# Mutating a nanobody against a Solimonas fluminis protein

The target is the replication-associated protein ORF2/G2P domain-containing protein of Solimonas fluminis.

Target sequence: MLRAWVDFLVDTDLPIFATLTFRRPVTQRTALRSFREMIDFTNRKLYGTRCWKKPNLLLRWAVVVERGVEGLLHVHALLDAPERDLVLATRHLERVWRKYQGIAQIGPVRSSERCVRYLCKTLPQDGQVELSRNLKKFPK

Starting nanobody and first reference, numbered sequentially along the chain: EVQLVESGGGLVQTGDSLRLSCAASGSLSNLIYMAWFRQAPGKQRELVARVRNSGSLVYADFAKVRFTISRDTAKQTVYLQMSSLRPEDTAVYYCAVTLLSGNYWGQGTQVTVSS

Folding the sequences together gives this model.
Amino acid sequence: MLRAWVDFLVDTDLPIFATLTFRRPVTQRTALRSFREMIDFTNRKLYGTRCWKKPNLLLRWAVVVERGVEGLLHVHALLDAPERDLVLATRHLERVWRKYQGIAQIGPVRSSERCVRYLCKTLPQDGQVELSRNLKKFPK
Amino acid sequence: EVQLVESGGGLVQTGDSLRLSCAASGSLSNLIYMAWFRQAPGKQRELVARVRNSGSLVYADFAKVRFTISRDTAKQTVYLQMSSLRPEDTAVYYCAVTLLSGNYWGQGTQVTVSS
């Protein structure tokens, strides 16, 4: 189970890793909703309000919510955008999160296996990975 | 900030090989990828190959067999080894570096392949 997740996510080759925090306590449901709202805003900003009609242009992502040291939830994500849009996409993601939620630490993946294992570290206990729809089309 | 210097272009014959080099000066903080693009007259600039910070590689379909991208991290240099060159490979080849802070392009180096 865990190795299948690691192998799958490494194979997706998502080039951006993000750690996203909240300025106050939130539930896991709120954390995931906040992440998805940031993604949706960014997609609309890049590609217009009808961006869902071109799913190959949308951000690809995998996300896990976990507890931080102080008990506040953190969001860890792997992300991709079309290469020509990647810089602008990451700047929109960063700006939106920092405006409404908390700290956004976004950087390039240095080792796909290490980043994926880090993202998946809580899955055996109580974690879940949520995937963008355009990433799930390849899980077989 | 970041300056890219390409070298290795020139005039060659069909079937020849060339090695392009691109050296980056300045800091490559938050590097996402280094890449080669090309642009033939009247055509759009197209990706040839890229290497991500993680080391993963992507090649355009036309490049998969004949071209090899590699990176020397210590020298901040990316290479494109081109073999079995054809007239349709004639283009200006551009080095590109993408950081989280922005995109940087070299001036381009001309590759001309005669029949």

Nothing here rests on binding measurements; every structure and effect is predicted.

## CDR2 and the tip of CDR3

What does R50D/N53F do in CDR2? The variant is predicted to bind worse. Binder Arg50 forms a salt bridge with target Asp13, while Asn53 only grazes the target's Pro108 to Arg110. The variant's pose is uncertain, but an aspartate could plausibly turn that attraction into repulsion.

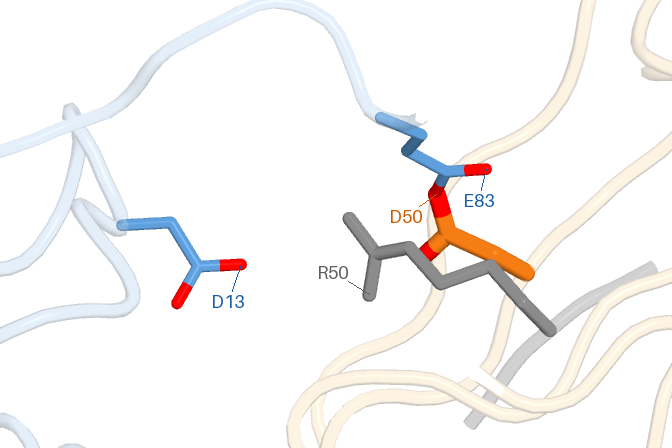
R50D beside target Asp13 and Glu83, with the old side chain gray, the new one orange and target residues blue. Only one of the repeated predictions is pictured each time, with dashes for its possible hydrogen bonds; some don't hold up in repeat predictions, and the text doesn't count them.

How does L100F/S101G fare in CDR3? It is a far poorer predicted binder. Binder Leu100 packs against target Thr90, Gly107 and Pro108, and Ser101 brushes target Val87. No reliable pose emerges; the ring may fit badly, or glycine may loosen the loop.

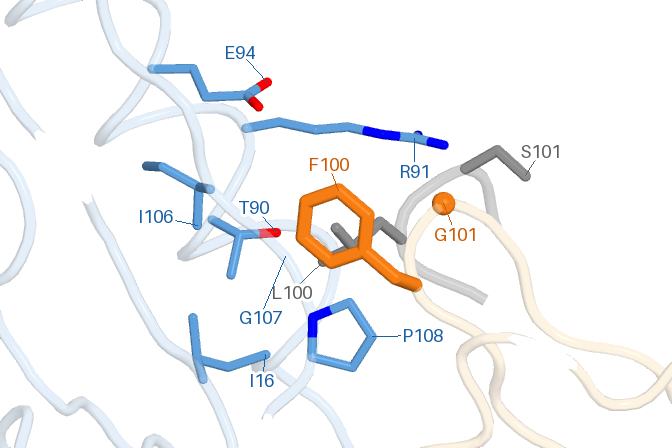
L100F/S101G with target Thr90, Gly107 and Pro108.

What follows from N30G/R52Y in CDR1 and CDR2? The pair is predicted to be harmless but no improvement, so the reference stays. Gly30 loses most of Asn30's packing on target Pro108. Tyr52 still lies against target Pro15 but gives up arginine's bonds to Asp13 and Asp80, and binder Arg50 loses its salt bridge. New contacts from binder Asn53 and Ser54 to target Val109 may compensate.

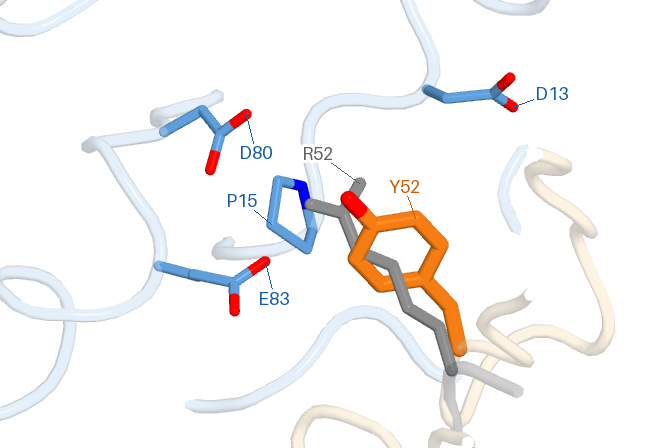
R52Y with target Asp13, Pro15 and Asp80.

What about N53W/L99W, in CDR2 and CDR3? Predicted binding is much worse. Binder Asn53 and Leu99 only skim the target, near Pro108 and Val87 respectively. The variant cannot be placed reliably, and light contact may not mean room for tryptophan.

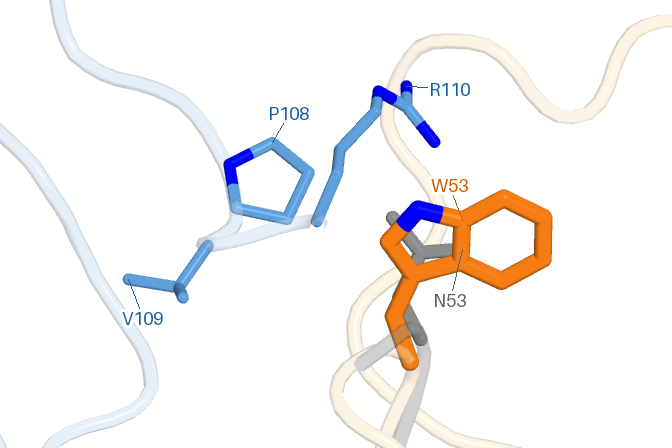
N53W with target Pro108, Val109 and Arg110.

## The loops facing Val87, Pro108 and Asp13

How does N30G/N103L, in CDR1 and CDR3, compare? It is predicted to be harmful. Binder Asn30 rests on target Pro108, and Asn103 hardly reaches Val87. With no dependable pose, and N30G tolerated in another pairing, the contacts leave the loss unexplained.

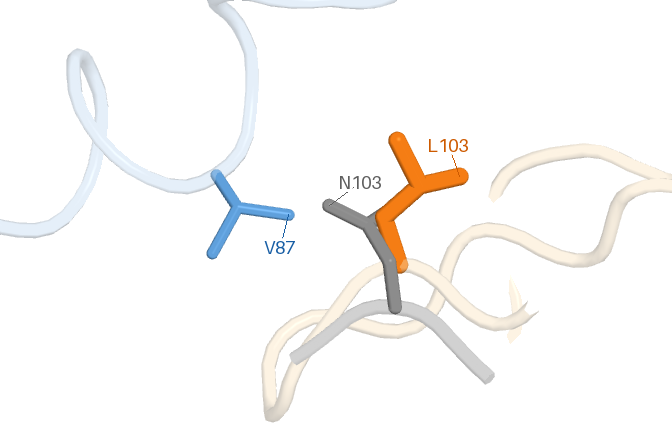
N103L beside target Val87.

What happens with Y33F/T98I, in CDR1 and CDR3? This is a poorer predicted binder. Binder Tyr33 packs on target Glu83, and Thr98 grazes Val87. Both mutations remove a hydroxyl, which might matter, though the new pose is too uncertain to tell.

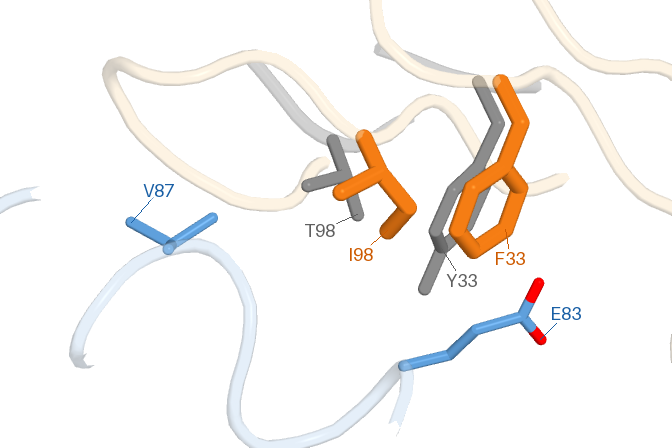
Y33F/T98I with target Glu83 and Val87.

Where does S56I/S101D, in CDR2 and CDR3, lead? The variant is predicted to bind worse and has no settled pose. Binder Ser56 hydrogen-bonds to target Asp13, which an isoleucine side chain cannot do. Asp101 also adds charge where serine brushed the target's nonpolar Val87, so either could contribute.

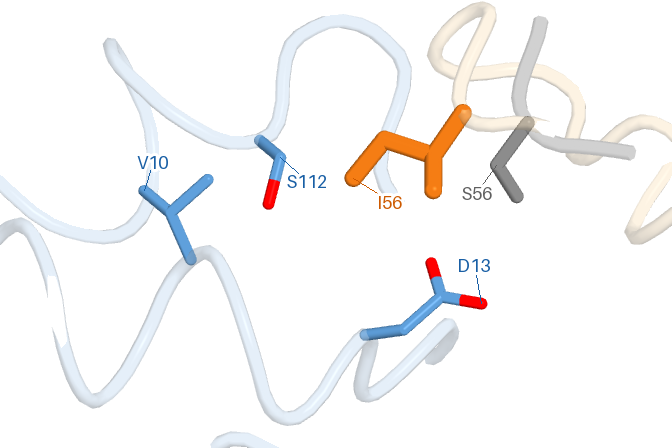
S56I with target Val10, Asp13 and Ser112.

What is the effect of N30Y/G102P, in CDR1 and CDR3? It is predicted to be very harmful. Binder Asn30 meets target Pro108, and Gly102 lies at the edge of Val87. The new arrangement is unresolved, but tyrosine adds bulk and proline may forbid a bend that glycine allows.

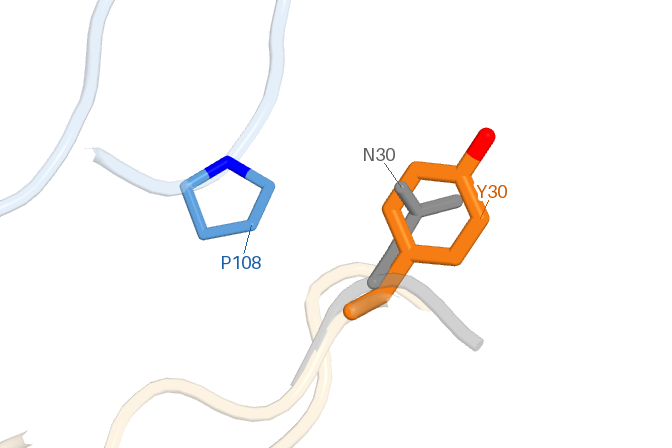
N30Y beside target Pro108.

How does Y33N/R50H, in CDR1 and CDR2, turn out? Predicted binding falls sharply, and no trustworthy pose remains. Asparagine lacks the ring that binder Tyr33 lays against target Glu83. Histidine, short and mostly neutral, is probably a weaker partner than arginine for target Asp13.

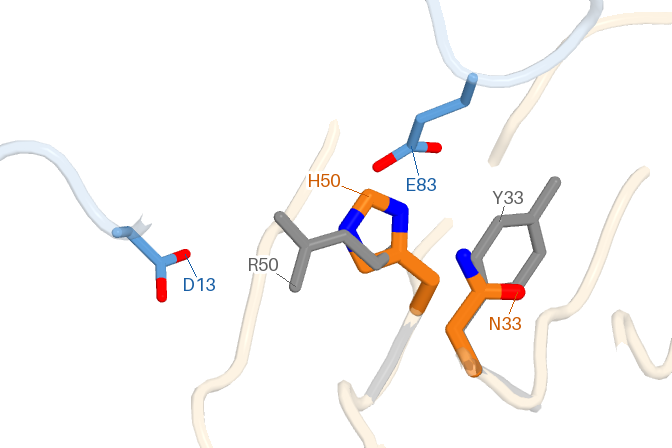
Y33N/R50H laid onto the reference pose, with target Asp13 and Glu83.

What does N30V/L99F bring to CDR1 and CDR3? The result is a poorer predicted binder. Binder Asn30 sits on target Pro108 and Leu99 skims Val87. Nonpolar replacements might seem suited to those neighbors, but the variant's placement is doubtful and the contacts offer no explanation.

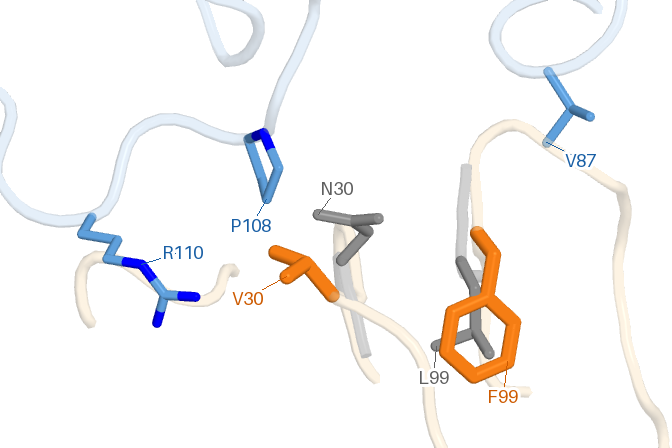
N30V/L99F laid onto the reference pose, with target Val87, Pro108 and Arg110.

What comes of I32L/L100Y, in CDR1 and CDR3? It is predicted to bind far worse. Binder Ile32 nestles against target Ile16, Leu86 and Pro108, and Leu100 shares Pro108. No clear pose results; this nonpolar patch may be sensitive to side-chain shape.

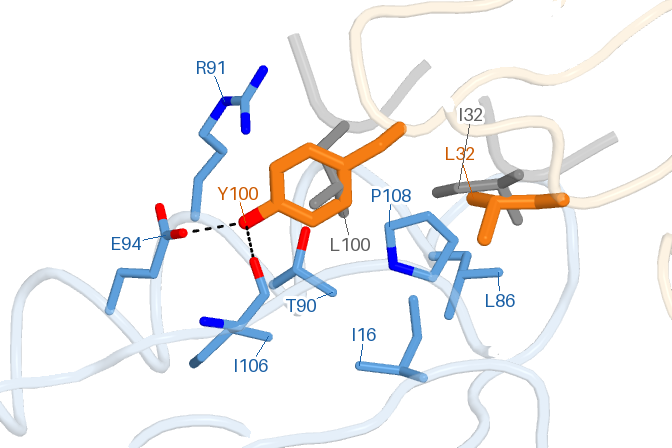
I32L/L100Y with target Ile16, Leu86, Thr90 and Pro108.

How does S56E/L99V, in CDR2 and CDR3, perform? It is a much poorer predicted binder, without a reliable pose. Glutamate replaces binder Ser56's hydrogen bond to target Asp13 with a like charge, a plausible cost. Valine also shortens binder Leu99, which grazed target Val87.

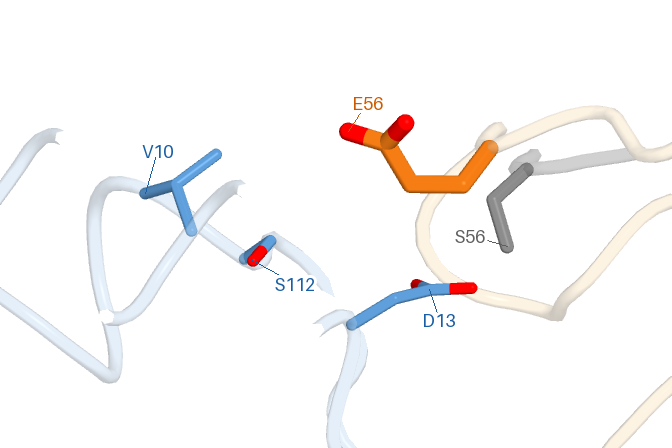
S56E with target Val10, Asp13 and Ser112.

What does L100S/G102I do to CDR3? The pair is predicted to be strongly harmful. Serine offers little of leucine's surface to target Thr90, Gly107 and Pro108, and isoleucine may crowd the loop near target Val87. Both ideas are tentative, since the pose is uncertain.

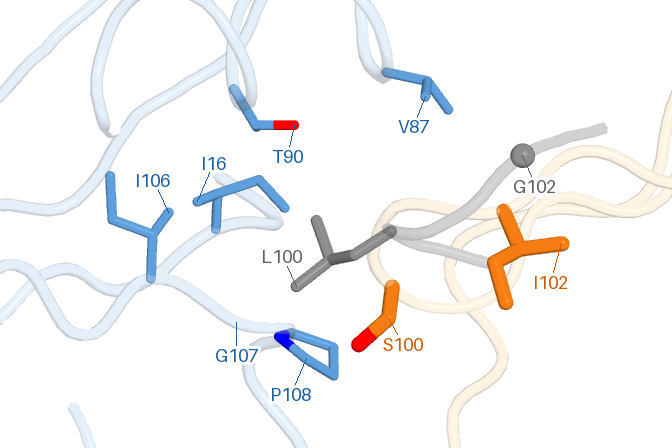
L100S/G102I with target Val87, Thr90, Gly107 and Pro108.

## Around Asp13 and the Glu83 helix

What follows from S54T/V58K in CDR2? The variant is predicted to bind far better and becomes the reference. Binder Ser54 made only glancing contacts, whereas Thr54 hydrogen-bonds to target Asp13 and packs on Pro15 and Val109, perhaps helped by its extra methyl group. Val58 had no steady contact; Lys58 just reaches the target's acidic Glu83.

Binder Asn53 gains hydrogen bonds to the target backbone at Pro15 and Val109. Against that, binder Arg50 loses its salt bridge and Arg52 nears the like-charged target Arg60. Neither mutation can be credited alone.

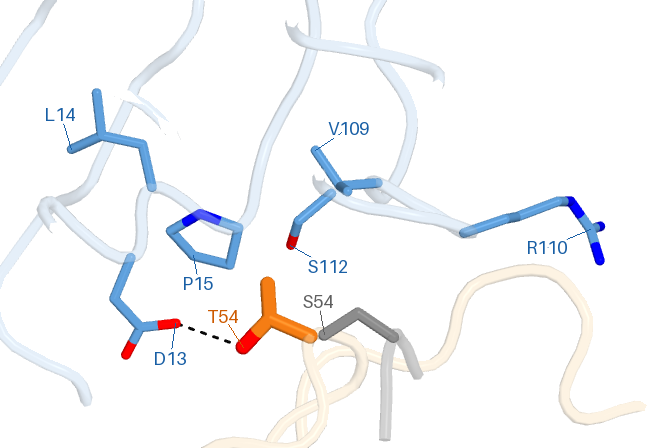
S54T with target Asp13, Pro15 and Val109.

How does T98A/N103L in CDR3 compare with this reference? It is predicted to be very helpful and is carried forward. Binder Ala98 grazes target Val87 as threonine did. Leu103 trades asparagine's faint contact with Val87 for packing on target Arg84, whose long hydrocarbon stem can suit leucine.

Binder Asn30 now engages target Pro108 and Arg110, while Ser29 loses its bond to Arg110. Binder Ile32 shifts from target Pro108 to Ile16, and Arg52 leaves target Arg60. N103L was unfavorable alongside N30G, so its value may depend on context, or T98A may drive the gain.

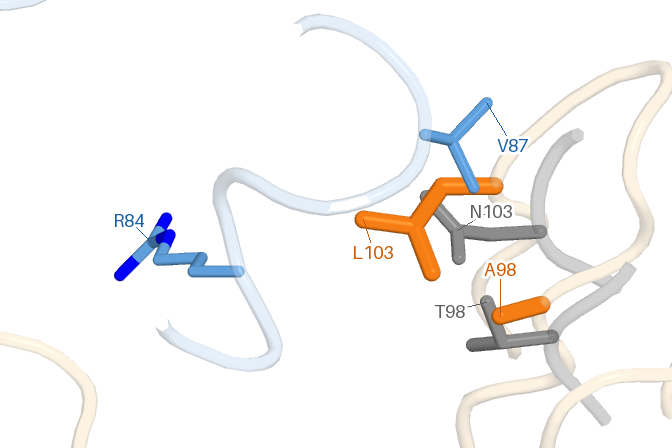
T98A/N103L with target Arg84 and Val87.

What about R50M/S101I, in CDR2 and CDR3? Predicted binding is worse. In the current reference, binder Arg50 forms salt bridges with both target Asp13 and Glu83; methionine keeps only the packing on Glu83. Ile101 loses Ser101's backbone hydrogen bond to target Arg91 and merely brushes Val87. These losses apparently outweigh new packing of binder Phe37 on target Arg84.

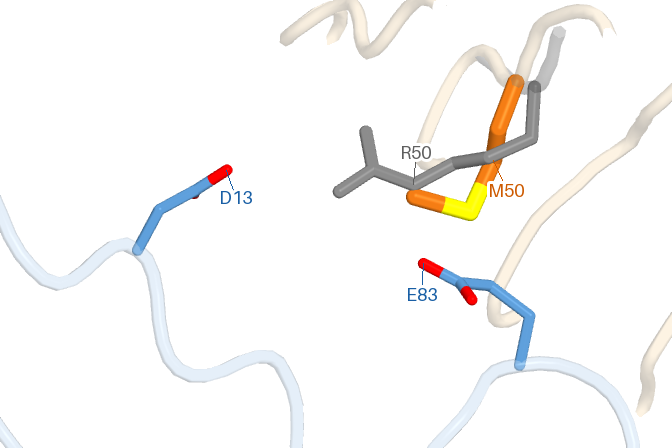
R50M with target Asp13 and Glu83.

How does R50K/S56G fare in CDR2? This is a poorer predicted binder. Lys50 still pairs with target Glu83 but not Asp13, and Gly56 loses serine's hydrogen bond to Asp13. Binder Arg52 also drops its salt bridge with target Asp80, though Phe37 gains contact with target Arg84. Arginine's broad charged tip may span two acids better than lysine's.

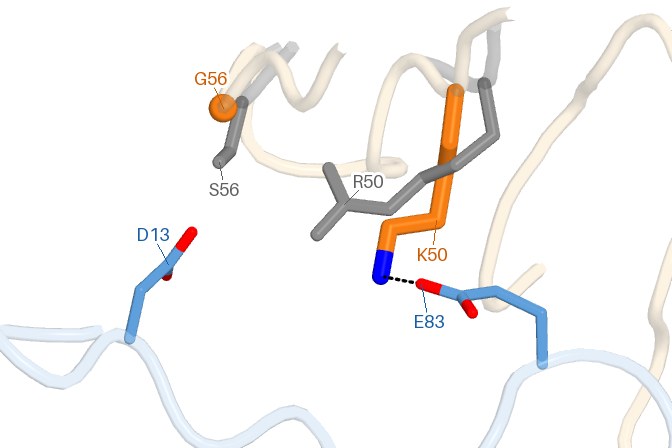
R50K/S56G with target Asp13 and Glu83.

What does Y33R/L100F do in CDR1 and CDR3? It is predicted to bind much worse. Binder Arg33 keeps tyrosine's hydrogen bond to the backbone of target Glu83 and swaps packing for a salt bridge. Binder Arg52 also pairs with Glu83, while Leu47 and Lys58 lose it as a partner. Phe100 adds target Thr90 and Ile106 to leucine's contact with Gly107. Despite these additions, positive charges may be competing for one acid, or the ring may disturb the fit.

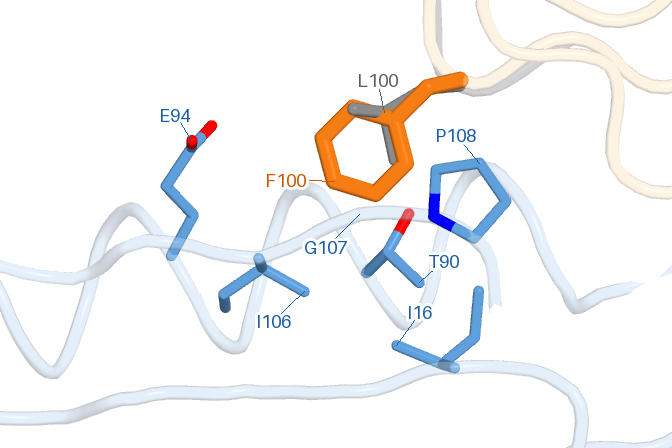
L100F with target Thr90, Ile106 and Gly107.

## The whole interface

The best design carries S54T/V58K/T98A/N103L. It is predicted to bind far better than the start, with a confidently modelled interface.

Final sequence: EVQLVESGGGLVQTGDSLRLSCAASGSLSNLIYMAWFRQAPGKQRELVARVRNTGSLKYADFAKVRFTISRDTAKQTVYLQMSSLRPEDTAVYYCAVALLSGLYWGQGTQVTVSS

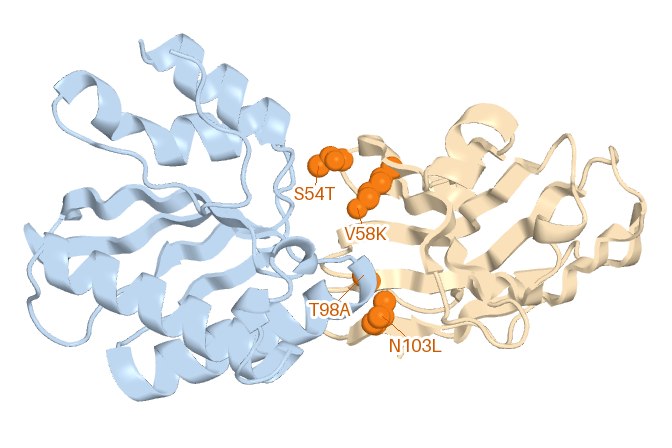
The final complex, with the target pale blue, the binder pale orange and side chains that differ from the start as orange spheres.

What does this target want from a binder? The predictions favor positive and hydrogen-bonding side chains facing its Asp13, Asp80 and Glu83. Binder Arg50, Arg52, Ser56 and Lys58 supply them, with Tyr33 and Leu47 packed on Glu83, although R52Y is tolerated alongside N30G. Modest polar residues suit the target's Pro108 to Arg110 stretch: binder Asn30, Asn53 and Thr54, which in the final model packs on Arg110.

Aliphatic side chains are favored at binder Ile32, Leu100 and Leu103, against target Ile16, Gly107 and Arg84. Small residues seem to suit binder positions 98, 101 and 102, with Ser101's backbone bonding to target Arg91.

The predictions argue against acids near target Asp13, aromatic rings at binder positions 53, 99 and 100, and replacing binder Tyr33, Arg50 or Ser56. Because every variant changes two residues, these preferences for single positions remain inferences.